Tuning a nanobody against a PIN domain nuclease

The target is a PIN domain nuclease from an Acidobacteriota bacterium.

Target sequence: MNLLLDTSPFLWYITGSVVLPERVVEAIRAPNNDVALSVVSLREILMKHRLGRLHLPEEPGIYIPQQRERHQIAPLGLHEGALTHLAKLPALHVDPFDRLLICQAIEHNLTIVTADQSIQRYPVKTFWAKAL

Starting nanobody: EVQLAESGGGLVEPGGSLRLSCAASGRTISNDILGWGRQAPGKQRELVATIYTSGDTDYVDSVKGRFTISRDNAKNTVYLQMNSLKPEDTAVYYCNARRFGPNGRILRSWGQGTQVTVSS

All structures and binding outcomes here are computed predictions, not measurements.

1. What is your verdict on binder Ser54 to Phe: a help, a hindrance, or neither? A predicted help. In CDR2, serine only grazes target Glu69, whereas phenylalanine rests against Gln66, Glu69 and Arg70 on a target helix. The ring probably covers the carbon-rich stems of these polar side chains. This mutant becomes the best design so far.

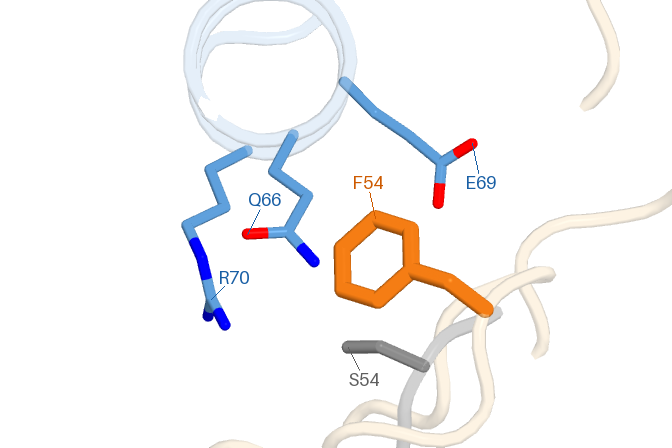
Ser54 to Phe, with the old side chain gray, the new one orange, and target Gln66, Glu69 and Arg70 blue. Dashes in these pictures mark polar contacts in a single prediction; only those that persist from model to model count as bonds in the text.

2. Does binder Arg108 to Lys improve recognition of the target? No, predicted recognition worsens sharply. This CDR3 arginine only brushes target Asp34 and Gln72, yet the mutant cannot be placed reliably on the target. The charge is preserved, and such light contacts do not explain the loss.

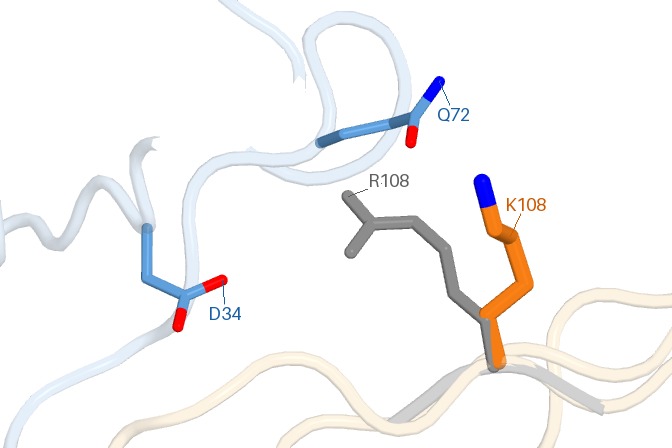
Arg108 to Lys, overlaid on the earlier pose beside target Asp34 and Gln72.

3. Where does a mutant combining binder Phe54 to Ser and Arg108 to Lys land relative to the best design so far? Below it, in the prediction. Ser54 loses the ring's contacts with the target helix, while Lys108 forms a salt bridge with target Asp34 and a hydrogen bond to the backbone of target Pro31. The lost packing plausibly hurts, though it is unclear why the pair suffers less than Lys108 alone.

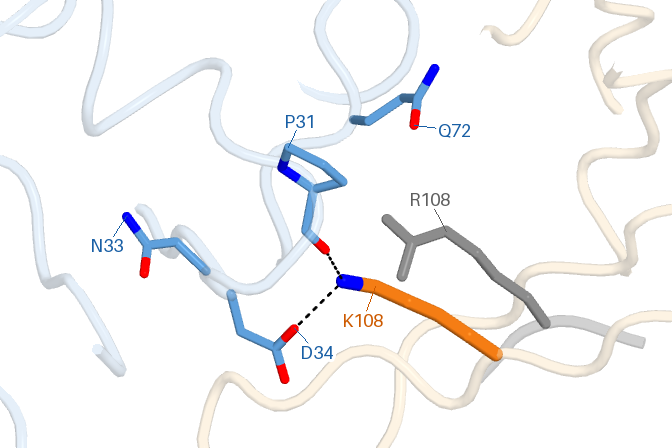
Arg108 to Lys near target Pro31, Asn33, Asp34 and Gln72.

4. Will binder Asn103 to Gln let the nanobody engage more strongly? No, it is expected to bind less strongly. In CDR3, asparagine lies against target His108 and hydrogen bonds to it. Glutamine stays in contact but loses the bond, perhaps because its extra carbon carries the amide out of position.

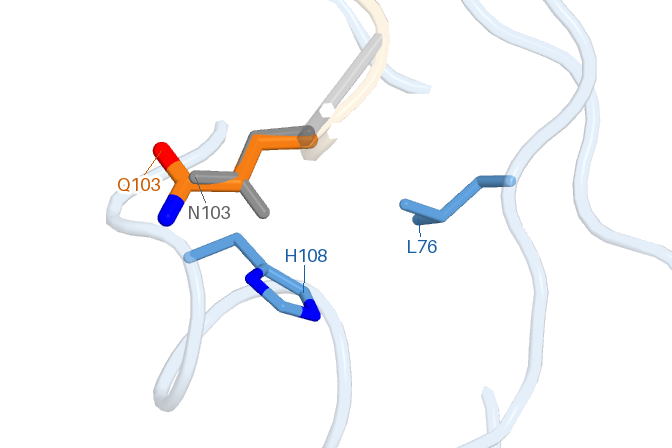
Asn103 to Gln beside target Leu76 and His108.

5. What is binder Asp56 to Gln likely to do to binding? The prediction is a large loss. This CDR2 aspartate forms a salt bridge with target Arg70, and the mutant yields no dependable complex. Neutral glutamine cannot form that bridge, but this alone does not establish the cause.

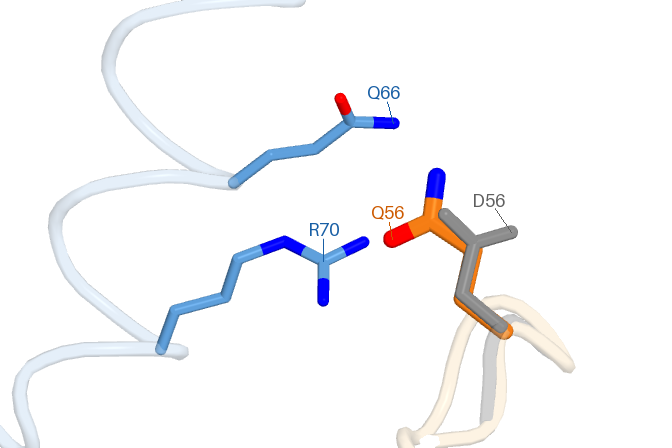
Asp56 to Gln, overlaid on the earlier pose near target Gln66 and Arg70.

6. Would you call binder Tyr52 to Arg with Phe54 to Ile a help, a hindrance, or neither? A severe hindrance, as modelled. Both CDR2 rings lie against target Glu69 and Arg70, and without them no convincing binding arrangement emerges. Lost ring packing or repulsion from target Arg70 could contribute, but the mutations cannot be judged separately.

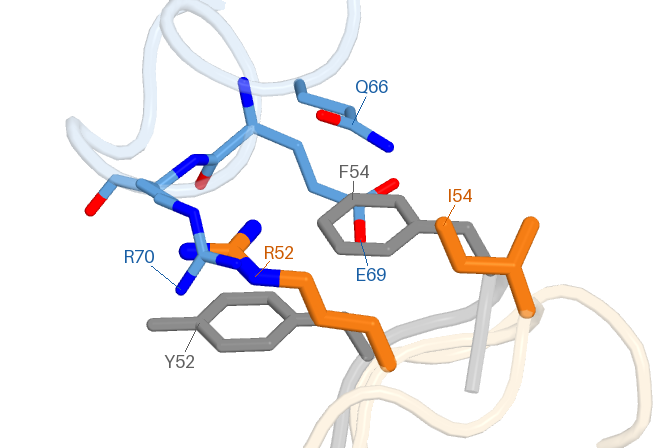
Tyr52 to Arg and Phe54 to Ile, overlaid on the earlier pose by target Gln66, Glu69 and Arg70.

7. Does binder Thr53 to Tyr improve recognition? No, computed recognition falls steeply. This CDR2 threonine nestles against target Glu69, hydrogen bonding through both its side chain and its backbone. The mutant's placement is uncertain; tyrosine probably holds its hydroxyl too far out to serve the same role.

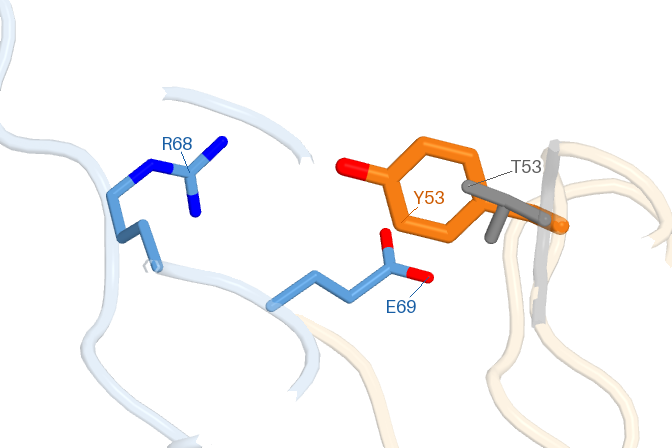
Thr53 to Tyr, overlaid on the earlier pose beside target Arg68 and Glu69.

8. Where does binder Thr53 to Arg with Gly104 to Asn stand against the best design so far? Far below it, with no reliable complex predicted. Arginine removes the hydroxyl that bonds to target Glu69. In CDR3, Gly104 skims target strand residues Asp34, Val35, Ala36, Ala74 and Leu76, where a side chain may not fit. Either mutation could be responsible.

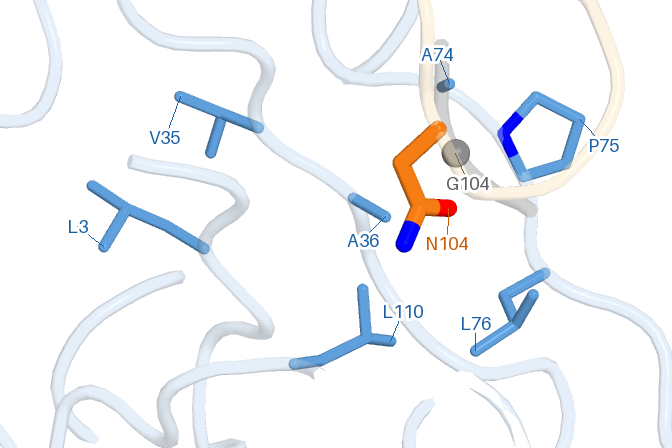
Gly104 to Asn, overlaid on the earlier pose among target Leu3, Val35, Ala36, Ala74, Pro75, Leu76 and Leu110.

9. Will binder Thr53 to Val strengthen engagement? No, it is predicted to be much weaker, with no settled placement. Valine nearly matches threonine's shape but has a methyl in place of the hydroxyl. This suggests that the side-chain hydrogen bond to target Glu69 matters, and that shape alone is not enough.

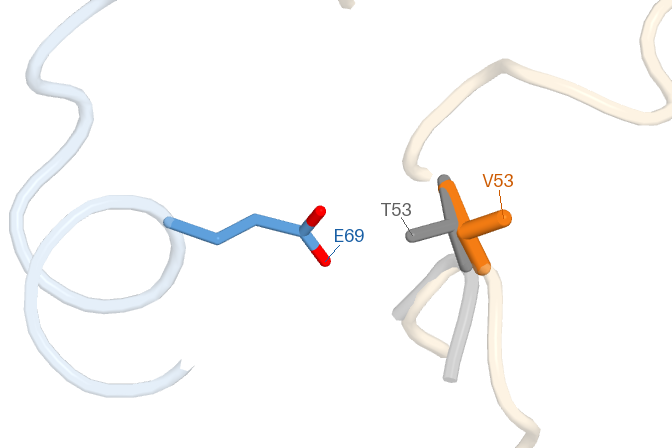
Thr53 to Val, overlaid on the earlier pose next to target Glu69.

10. What is binder Asp56 to Tyr likely to do to binding? Likely nothing, as the prediction is about the same. The salt bridge to target Arg70 disappears, and tyrosine finds no lasting contact. The bridge therefore seems dispensable, leaving glutamine's poor showing unexplained. The best design so far keeps Asp56.

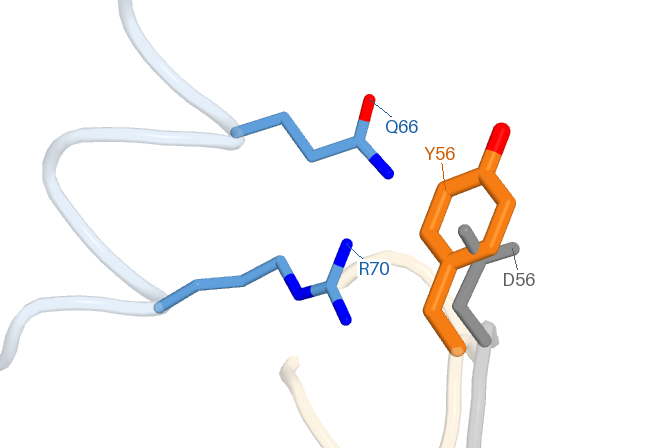
Asp56 to Tyr near target Gln66 and Arg70.

11. Is binder Phe54 to Ile with Arg105 to Lys a help, a hindrance, or neither? A major predicted hindrance. Phe54 covers the target helix, while Arg105 in CDR3 touches target Asn2 and forms a salt bridge with target Asp34. The mutant has no trustworthy placement. Isoleucine lacks the flat ring and lysine the broad charged tip, so either could be at fault.

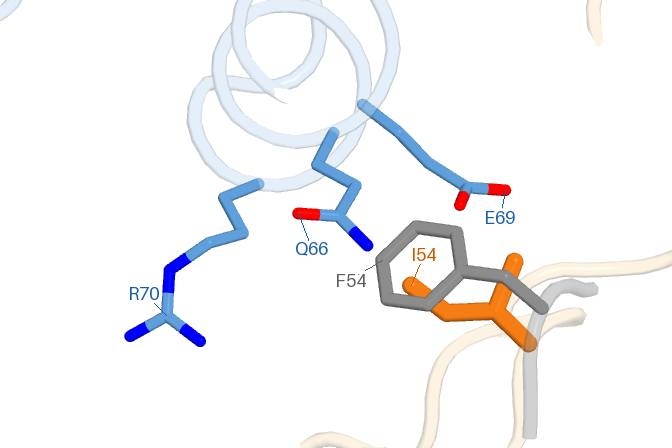
Phe54 to Ile beside target Gln66, Glu69 and Arg70.

12. Do binder Pro102 to Gly and Ile106 to His improve recognition? Yes, modelled recognition improves. In CDR3, Pro102 has no stable contact, whereas glycine lightly touches target Leu76. Ile106 leans on target Gln72; histidine instead lies against target Asp34, hydrogen bonds to it through its own backbone, and also bonds to the backbone of target Val35. These bonds to a strand, perhaps aided by a more flexible loop, may outweigh the contacts lost between binder Phe100 and target Glu69 and between binder Asn103 and target His108. Both mutations are carried forward, though neither can be credited alone.

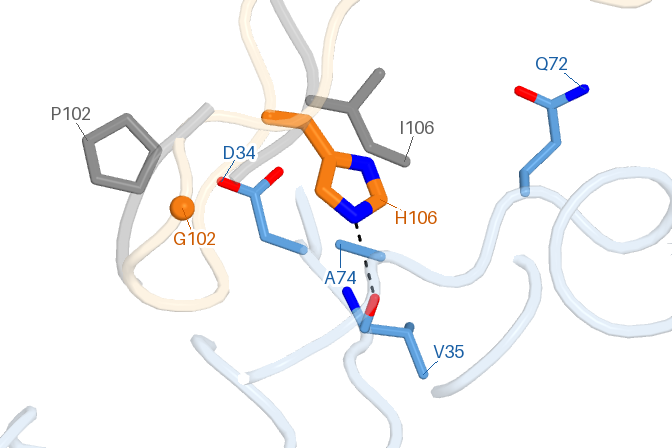
Ile106 to His and Pro102 to Gly with target Asp34, Val35, Gln72 and Ala74.

13. Where does binder Gly102 to Glu with Gly104 to Thr land relative to the best design so far? Far below it, with no credible complex predicted. Both glycines graze target Leu76, and Gly104 also skims nearby strand residues. Side chains might crowd this surface or restrict the loop's turn, but their separate effects are unknown.

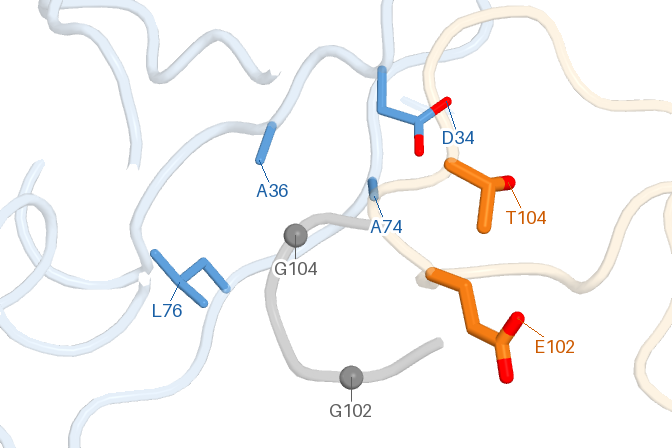
Gly104 to Thr and Gly102 to Glu, overlaid on the earlier pose by target Asp34, Ala36, Ala74 and Leu76.

14. Will binder Phe54 to Leu with His106 to Asp tighten the nanobody's hold? No, the computed hold is much weaker, and its position uncertain. Leucine removes the ring from the target helix, while aspartate puts a negative charge where histidine meets target Asp34. Poorer packing and charge repulsion are both plausible causes.

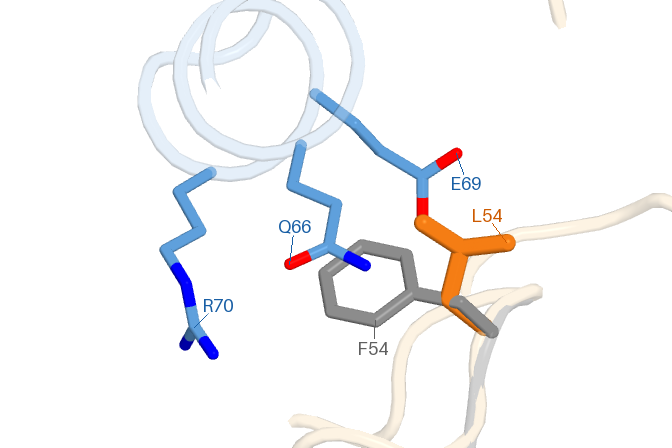
Phe54 to Leu, overlaid on the earlier pose beside target Gln66, Glu69 and Arg70.

15. What is binder Tyr52 to Phe likely to do to binding? It is predicted to enhance it. The ring still rests on target Glu69 and Arg70, so the hydroxyl appears unnecessary, and removing it may ease burial. Elsewhere, binder Phe100 regains contact with target Glu69, while binder Arg105 loses a hydrogen bond to target Asn2. This mutant becomes the best design so far.

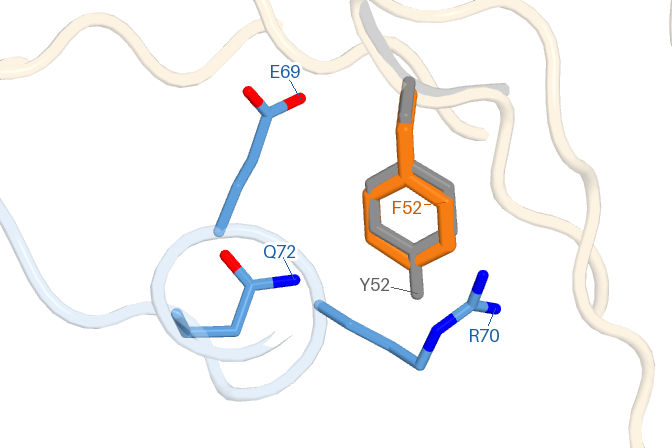
Tyr52 to Phe with target Glu69, Arg70 and Gln72.

16. What is your verdict on binder Phe100 to Leu: a help, a hindrance, or neither? A predicted hindrance. This CDR3 ring spans target Glu69, Gln72, Ile73, Ala74 and Pro75, whereas leucine no longer reaches Ile73 or Pro75. New backbone hydrogen bonds, from binder Gly102 to target Gly77 and binder Gly104 to target Pro75, apparently do not make up for the smaller footprint.

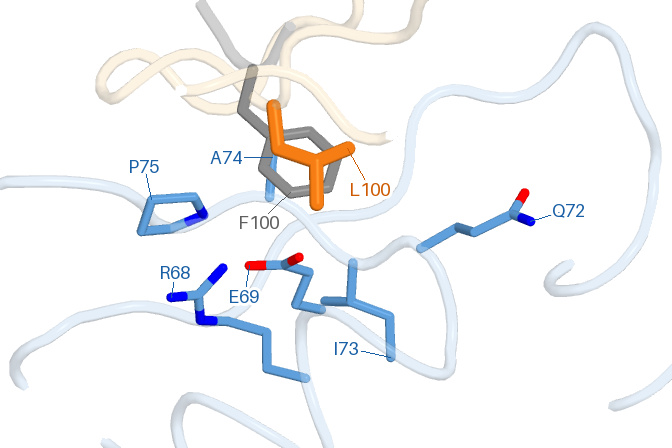
Phe100 to Leu among target Arg68, Glu69, Gln72, Ile73, Ala74 and Pro75.

The best design overall is mutant 15, which carries Tyr52 to Phe, Ser54 to Phe, Pro102 to Gly and Ile106 to His. It is predicted to bind far better than the starting nanobody, with a confidently modelled interface.

Final nanobody: EVQLAESGGGLVEPGGSLRLSCAASGRTISNDILGWGRQAPGKQRELVATIFTFGDTDYVDSVKGRFTISRDNAKNTVYLQMNSLKPEDTAVYYCNARRFGGNGRHLRSWGQGTQVTVSS

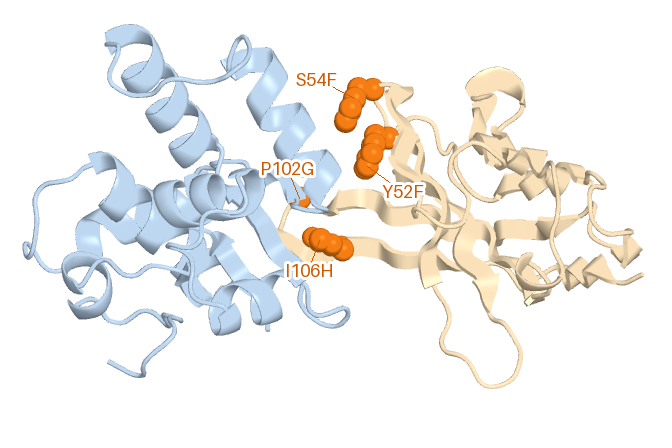
The final complex, with the target pale blue, the binder pale orange, and side chains that differ from the start as orange spheres.

Against the target helix bearing Gln66, Glu69 and Arg70, the predictions favor phenylalanines at binder positions 52 and 54, flanking a Thr53 that hydrogen bonds to target Glu69. In CDR3, they favor the broad ring of Phe100 over target Gln72 to Pro75, and His106, introduced together with Gly102, against target Asp34 and Val35. Binder Arg108 fares better than lysine, and Asn103 better than glutamine. Binder Ile33, Arg98 and Arg105 also contact the target, but none is tested alone.

The predictions argue against valine or tyrosine at binder position 53, leucine at 100, and glutamine at 56, although tyrosine is tolerated there. More tentatively, since the evidence comes from paired mutations, they discourage a side chain at 104, a positive charge at 52, an aliphatic residue at 54 and a negative charge at 106.